Side-chain replacements in a minibinder against UPF0102 protein LS69_001845

The target is UPF0102 protein LS69_001845 from an unclassified Helicobacter.

Target sequence, possibly a single domain: MDSKDFRNTTQKGKEAEEAACRFLIEQGFEIIERNFYTRFGELDIVAKKQEVLYFVEVKSGVGFEPVYNLNPSKLEKLTKTLNIYLKTHRIAMPYCLSALVLFKSMPKDSFEIRWLENLTMF

Starting minibinder: MRITGILEDPTPAEVRAMADRLSRRGLRELRAMVARGEFPARVPVSLYVRDEDGLRQVLNETWYSYNP

Folding the sequences together gives this model.
Amino acid sequence: MDSKDFRNTTQKGKEAEEAACRFLIEQGFEIIERNFYTRFGELDIVAKKQEVLYFVEVKSGVGFEPVYNLNPSKLEKLTKTLNIYLKTHRIAMPYCLSALVLFKSMPKDSFEIRWLENLTMF
Amino acid sequence: MRITGILEDPTPAEVRAMADRLSRRGLRELRAMVARGEFPARVPVSLYVRDEDGLRQVLNETWYSYNP
């Protein structure tokens, strides 16, 4: 097995998260925290805009995926993790769970981005 | 450009299927806008459900064409 392939997969994940942060900042979000970990799971990006807190899951894609691929088990883990964040930081403001899916596009260094503001609608 | 749909008394499966359809349409429209030279581009996509509890939004997404 070529270690280059393993590193490239890890590198693509980091590249997608960096692009996501730049995009959110350009859309007027403030990045509050990144990569918040608990025993139940992790939060990729915590961002804020207009006094609403956004827990943003970042995905990189190579093709179209259905809008709601979060299964109930994953949603439960994300909810437990975000509840710990809310308690730890004594958050009392409105919040939601969001997703940002990035697809590399042409020309080079361009993305097609799917922003899902509130995943809990389902 | 904005894409909006509404379903009357749908099943959960119908909601998922329509959400996928509208989202795919949003991406096609985004790509068409970029091909016409409309860049940066964005396409909001919304889906609503009307049932005995009233009208509520069940899909709120936006497609963007983005070049950092």
């Amino acid at each position: 097995m070529d270690s280059k392939d393993f590193r490239n997969t890890t590198q693509k994940g980091k590249e997608a998260e960096e692009a996501a942060c730049r995009f959110l900042i350009e859309q007027g979000f403030e990045i509050i925290e990144r990569n918040f970990y608990t025993r139940f799971g992790e939060l990729d990006i915590v961002a804020k805009k207009q006094e609403v807190l956004y827990f943003v899951e970042v995905k990189s894609g190579v093709g179209f995926e259905p809008v709601y691929n979060l299964n109930p088990s994953k949603l439960e883990k994300l909810t437990k993790t975000l509840n710990i964040y809310l308690k730890t930081h004594r958050i009392a403001m409105p919040y939601c769970l969001s997703a940002l899916v990035l697809f590399k596009s042409m020309p080079k260094d361009s993305f097609e981005i799917r922003w899902l503001e509130n995943l809990t609608m389902f | 450009m904005r894409i909006t749909g509404i379903l009357e008394d749908p099943t959960p499966a119908e909601v998922r299927a329509m959400a996928d359809r509208l989202s795919r349409r949003g991406l096609r429209e985004l790509r068409a806008m970029v091909a016409r030279g409309e860049f940066p581009a964005r396409v909001p996509v919304s889906l609503y459900v009307r049932d005995e509890d009233g009208l509520r939004q069940v899909l709120n997404e936006t497609w963007y064409s983005y070049n950092p």

All structures and effects described here come from computational predictions of the complex and have not been measured.

Round 1. Ala19→Leu, in the binder's first helix, lowers predicted affinity. Alanine only grazes the target's Val67, whereas leucine rests against its Phe122. A new hydrophobic contact would ordinarily be welcome, so the contacts do not explain the loss. The starting design remains the parent sequence, the best so far and the basis for the next round.

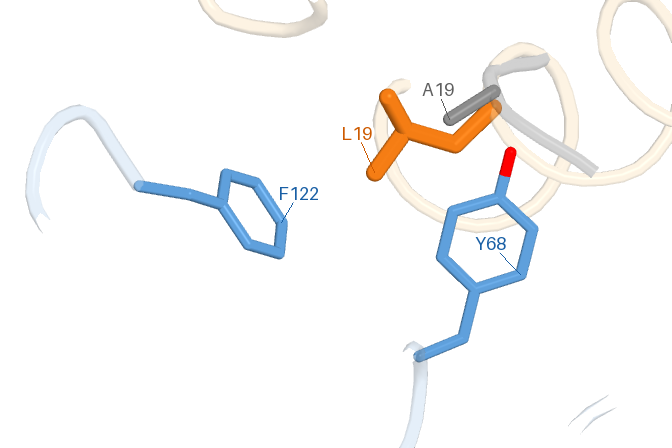
Binder Ala19→Leu near target Tyr68 and Phe122, with the old side chain gray, the new one orange and target residues blue. Each close-up shows one of several predicted models, with close polar atoms joined by dashes; some don't hold up in repeat predictions, and the text doesn't count them.

Round 2. With Arg16→Trp + Tyr66→Ile, predicted affinity is lower, and the pair is dropped. In the first helix, tryptophan reaches the target's Tyr68, where arginine had no lasting partner. In the third strand, Tyr66 lay against target Phe23, Glu26 and Ile113 and hydrogen-bonded to Glu26. Isoleucine retains only the Ile113 contact and a backbone hydrogen bond to target Phe111. Losing the ring is a plausible cause, although neither replacement is tested alone.

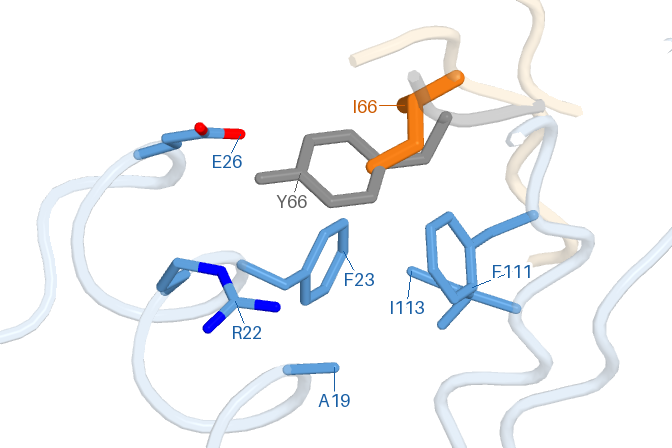
Binder Tyr66→Ile among target Phe23, Glu26, Phe111 and Ile113.

Round 3. Ser46→Ala, in the binder's second strand, leaves predicted affinity about the same. Neither residue engages the target consistently, so removing the hydroxyl probably costs the interface nothing. The parent sequence keeps serine.

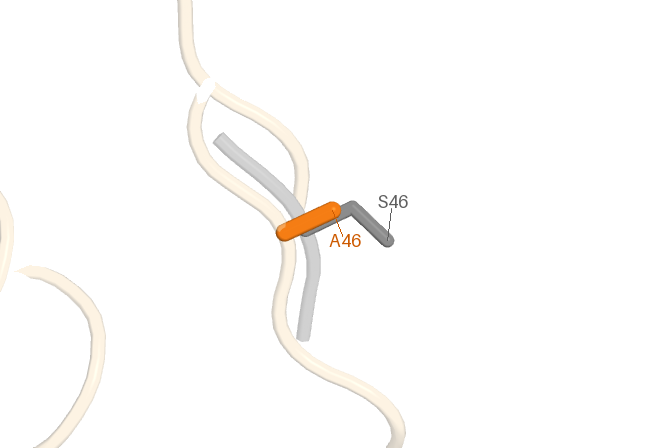
Binder Ser46→Ala, with no target residue near enough to be drawn.

Round 4. Ser65→Lys, in the third strand, gives higher predicted affinity. Serine scarcely reaches the target's Phe111, while lysine lies against it and hydrogen-bonds to the backbone of target Met106. Lysine seems suited to both tasks, since its hydrocarbon stem can cover a ring while its amino group extends to the neighbouring loop. This variant becomes the parent sequence.

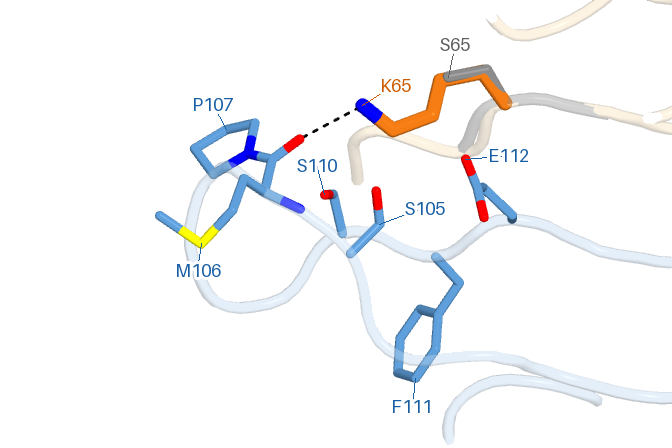
Binder Ser65→Lys beside target Met106, Phe111 and Glu112.

Round 5. Arg24→Met + Pro68→Ile brings predicted affinity down. Methionine in the first helix preserves arginine's contact with target Phe64. At the binder's C-terminus, proline rested on target Asp109; isoleucine forms a backbone hydrogen bond to that residue and touches target Arg22 and Phe111. Binder Lys65, however, loses its hold on Phe111, which may offset these gains. Neither replacement is retained.

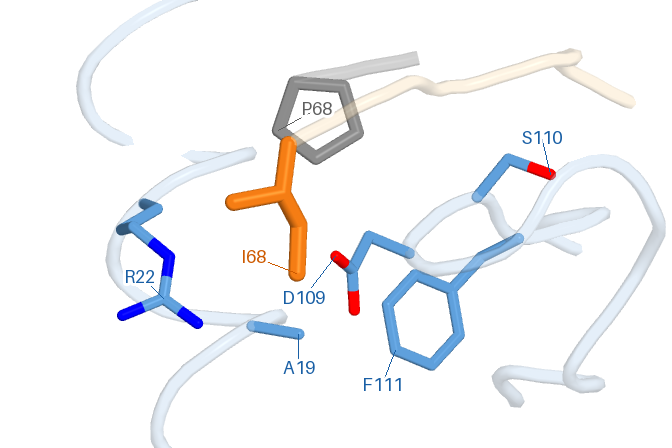
Binder Pro68→Ile near target Arg22, Asp109 and Phe111.

Round 6. After Arg16→Gln, predicted affinity is essentially unchanged. Arginine only brushes the target's Asn69, and glutamine finds no regular partner, suggesting that this helix position needs no positive charge. Binder Asn60 also parts from target Met121 without evident cost. The parent sequence stands.

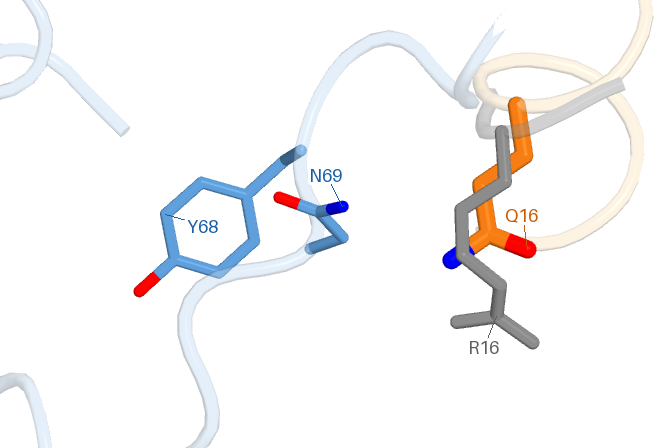
Binder Arg16→Gln near target Tyr68 and Asn69.

Round 7. Glu61→Ala + Lys65→Ala, both in the third strand, makes predicted affinity much lower, and the variant is discarded. No reliable binding arrangement emerges. Glu61 had formed a salt bridge with target Arg114 and leaned on target Leu116, while Lys65 engaged target Met106 and Phe111. Alanine is too short for either role. Because the starting design docks with a small serine at 65, the loss of Glu61 is the stronger suspect.

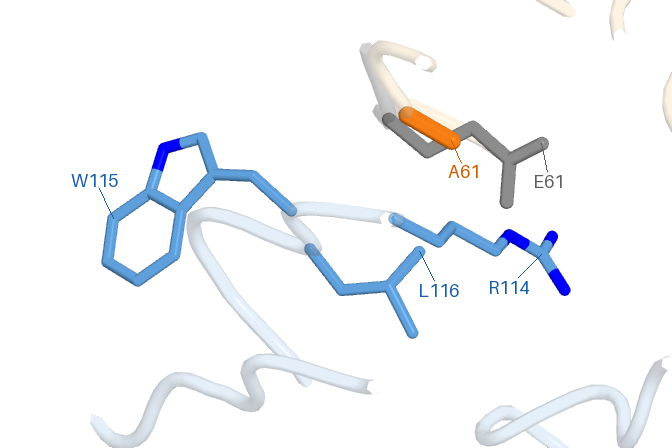
Binder Glu61→Ala opposite target Arg114, Trp115 and Leu116.

Round 8. For Val58→Phe + Tyr64→Val, again in the third strand, predicted affinity is far lower, and the parent sequence is kept. The variant cannot be placed on the target with confidence. Val58 had only skimmed target Phe122, but Tyr64 sat against target Phe23 and Trp115, with its backbone bonded to target Ile113. Valine probably cannot fill that aromatic site, though the added bulk at 58 may also interfere.

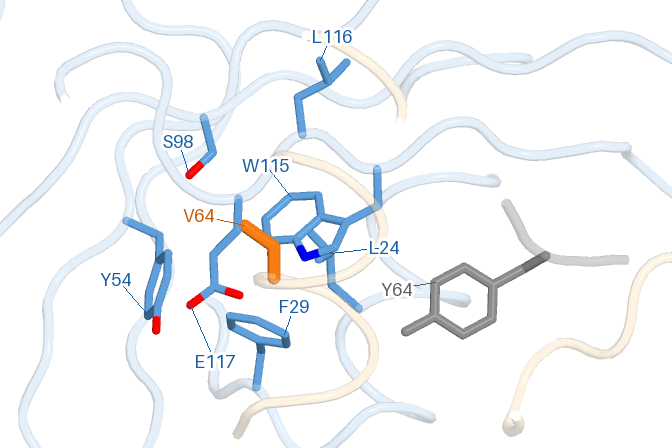
Binder Tyr64→Val, with the variant superimposed on the earlier design's pose, near target Leu24, Phe29, Tyr54 and Trp115.

Round 9. Arg31→Ile + Tyr64→Trp lowers predicted affinity sharply. In the first helix, isoleucine gives up arginine's salt bridge to target Glu112. Tryptophan keeps the contact with target Phe23 and the backbone bond, but touches target Gln27 in place of Trp115. Binder Lys65 now pairs with Glu112 and leaves Phe111. The missing arginine, a poorer fit of the larger ring, or both could be responsible, and neither change is carried forward.

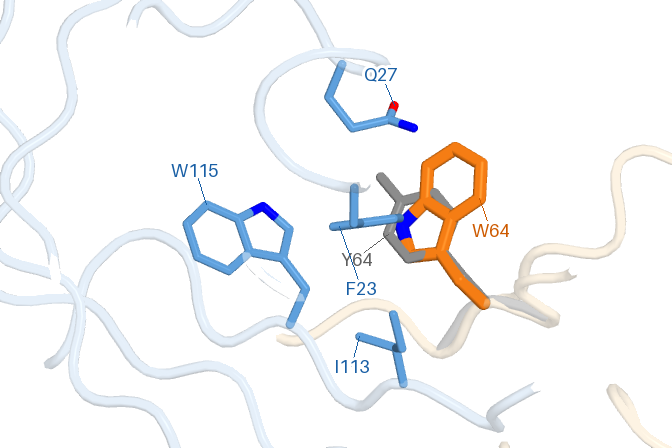
Binder Tyr64→Trp among target Phe23, Gln27, Ile113 and Trp115.

Round 10. Arg31→Asn + Thr62→Ile yields a much lower predicted affinity and is set aside. Asparagine, shorter and uncharged, hardly reaches target Glu112, and binder Lys65 again comes away from Phe111. In the third strand, isoleucine maintains threonine's backbone hydrogen bond to target Trp115. With that pairing intact, the lost salt bridge is the likelier explanation, although an effect of Ile62 cannot be excluded.

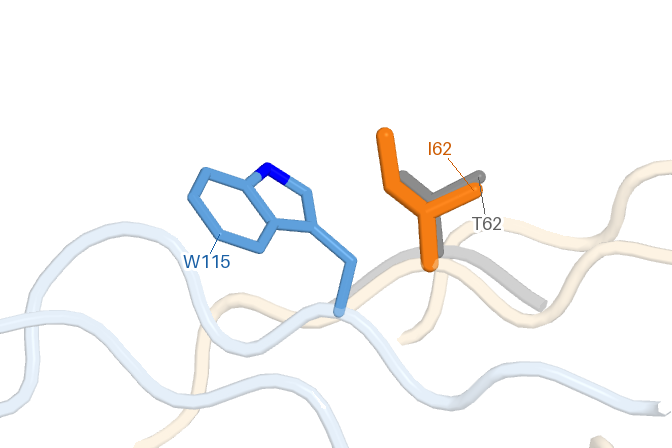
Binder Thr62→Ile beside target Trp115.

Round 11. Tyr66→Phe makes no appreciable difference to predicted affinity. Phenylalanine loses the hydrogen bond to target Glu26 but still lies against Phe23, Glu26 and Ile113, and also touches target Arg22. Together with round 2, this suggests that the ring matters more than its hydroxyl. Tyrosine stays in the parent sequence.

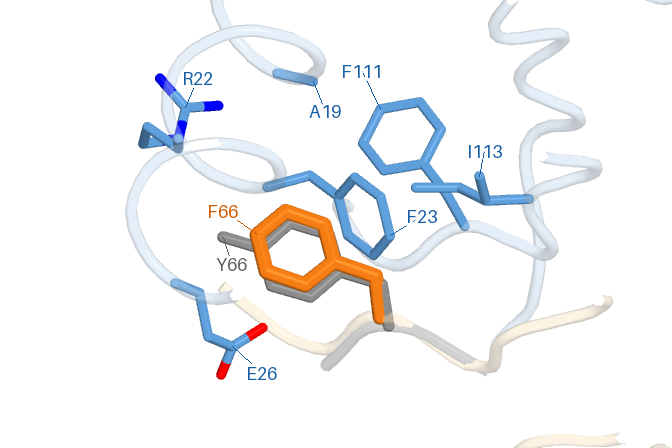
Binder Tyr66→Phe against target Arg22, Phe23, Glu26 and Ile113.

Round 12. With Phe39→Glu + Tyr66→Trp, predicted affinity is higher, and both enter the parent sequence. Binder position 39 lies in a loop and makes no sustained target contact in either form. Tryptophan preserves tyrosine's interactions, its indole NH being able to donate the hydrogen bond to target Glu26, and spreads onto target Ala19, Arg22 and Phe111. The broader ring plausibly accounts for the gain by covering more of the surface between the target's helix and strand, but Glu39 may contribute indirectly.

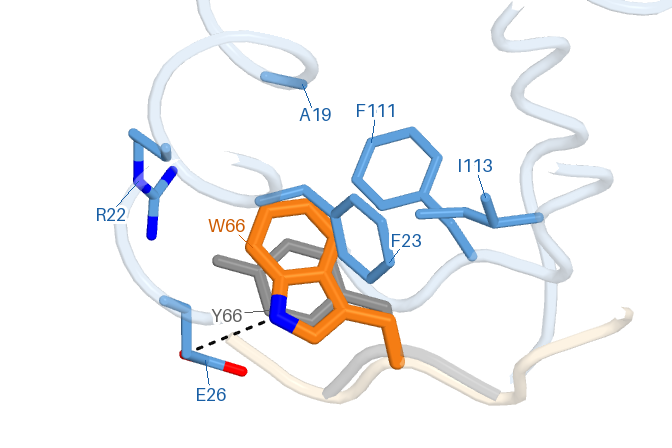
Binder Tyr66→Trp among target Ala19, Arg22, Phe23, Glu26, Phe111 and Ile113.

Round 13. Leu27→Val, in the first helix, holds predicted affinity roughly level. Leucine sits against target Phe64, while the shorter valine only grazes Phe64 and Glu112. Some loosening here appears tolerable, perhaps because binder Arg24 and Trp63 also cover Phe64. Leucine is retained.

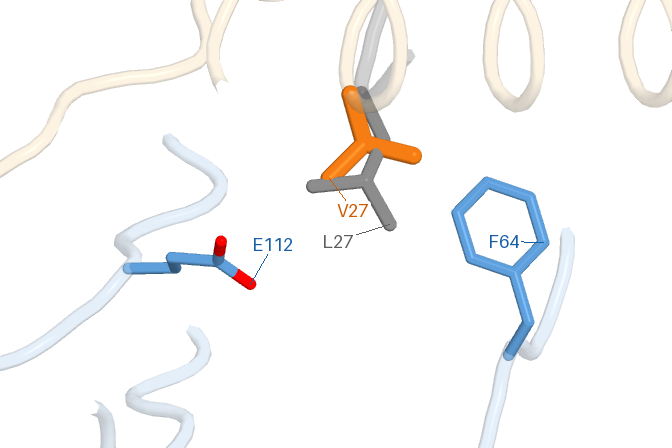
Binder Leu27→Val near target Phe64 and Glu112.

Round 14. Arg16→Tyr leaves predicted affinity much as it was. Neither side chain settles against the target, so an aromatic ring seems to offer little at this point on the helix. The parent sequence is unaltered.

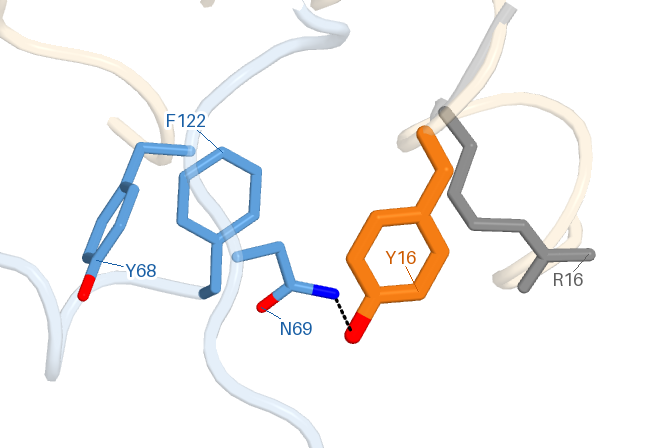
Binder Arg16→Tyr near target Tyr68, Asn69 and Phe122.

Round 15. Under Ala19→Leu + Leu47→Lys, predicted affinity falls steeply, and both are rejected. The binder shifts on the target, bringing Leu19 against target Leu75 and Thr79, where alanine had no steady partner. Binder Arg31, Asn60 and Trp63 lose interactions with target Glu112, Glu117 and Ile113, respectively. Position 47, in the second strand, stays clear of the target, but a charge there might disturb the binder's fold. Leu19 was already unfavourable alone, so both may contribute.

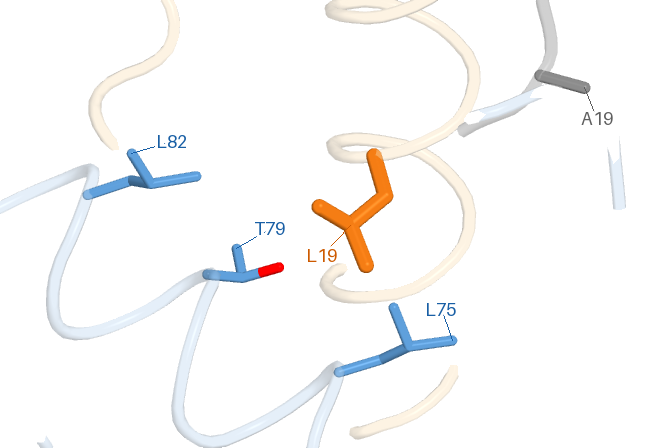
Binder Ala19→Leu, with the old binder superimposed on the new pose, near target Leu75, Thr79 and Leu82.

Round 16. Arg16→Asp + Gln57→Leu produces little change in predicted affinity. Neither the helix position nor the third-strand position has a persistent target contact before or after, although binder Asn60 gains a hydrogen bond to target Asn118. Even a reversed charge at 16 appears to be accommodated. The parent sequence is kept.

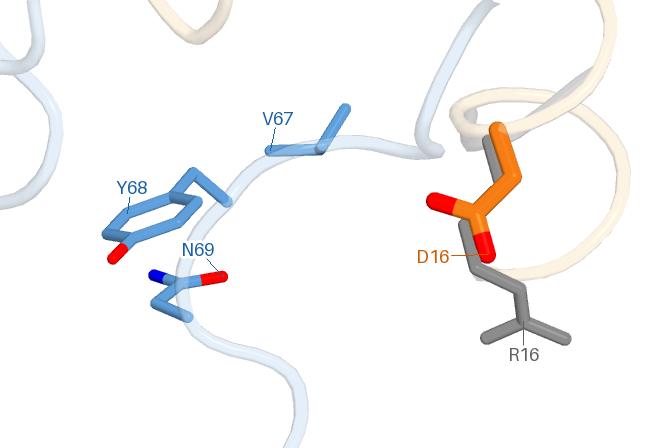
Binder Arg16→Asp near target Val67, Tyr68 and Asn69.

Round 17. With Arg31→Ala + Glu61→Lys, predicted affinity is far lower, and no dependable model of the complex results. Alanine cannot form the salt bridge to target Glu112, and lysine puts a positive charge where glutamate had paired with target Arg114. Losing both ion pairs, possibly with added repulsion, would explain the outcome, though their shares cannot be separated. Neither replacement is adopted.

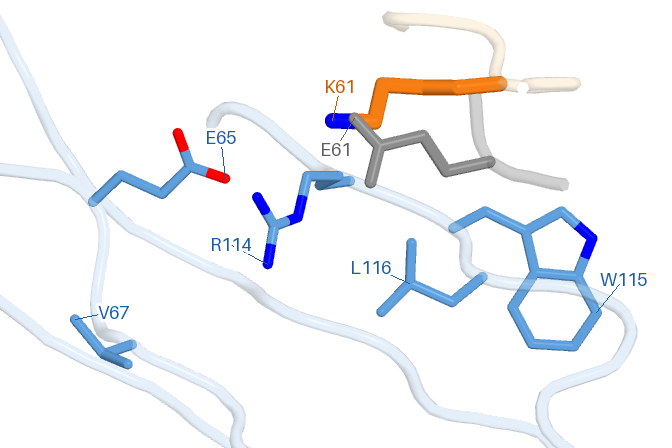
Binder Glu61→Lys near target Glu65, Arg114 and Leu116.

The best design is the parent sequence from round 12, carrying Phe39→Glu + Ser65→Lys + Tyr66→Trp. Its predicted affinity is much higher than that of the starting design, and its interface is modelled with confidence.

Final minibinder: MRITGILEDPTPAEVRAMADRLSRRGLRELRAMVARGEEPARVPVSLYVRDEDGLRQVLNETWYKWNP

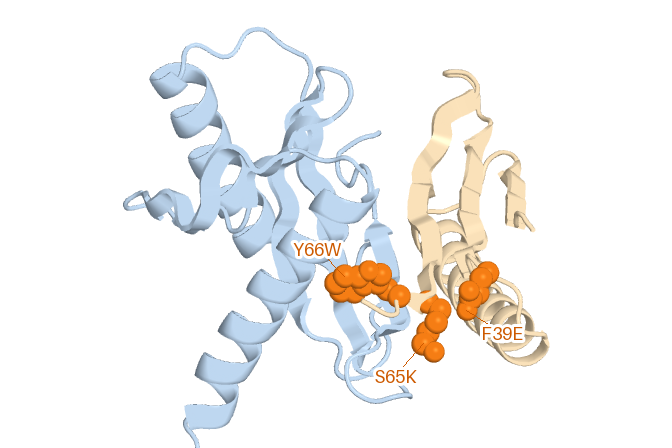
The final complex, with the target pale blue, the binder pale orange and side chains that differ from the start as orange spheres.

Against this target, the predictions favour a binder strand that pairs with the target's backbone, through binder positions 60, 62, 64 and 66 opposite Glu117, Trp115, Ile113 and Phe111. Aromatic side chains line this strand. Binder Trp63 covers target Phe64 and Phe103, Tyr64 meets target Phe23 and Trp115, and position 66 needs a ring, preferably a broad one such as tryptophan, against the target helix around Phe23 and Glu26. At 65, a long hydrogen-bond donor such as lysine reaches across target Phe111 to the backbone of Met106.

The predictions also favour keeping binder Arg31 opposite target Glu112 and binder Glu61 opposite target Arg114. Every variant that replaces either of these, or Tyr64, has much lower predicted affinity, although each carries a second change. Binder positions 16 and 46 appear permissive, and 27 accepts a smaller hydrophobic residue. The changes to avoid are leucine at binder position 19 and, on the evidence of paired replacements, breaking either salt bridge, exchanging Tyr64 for valine or tryptophan, removing the ring at 66, or placing lysine at 47.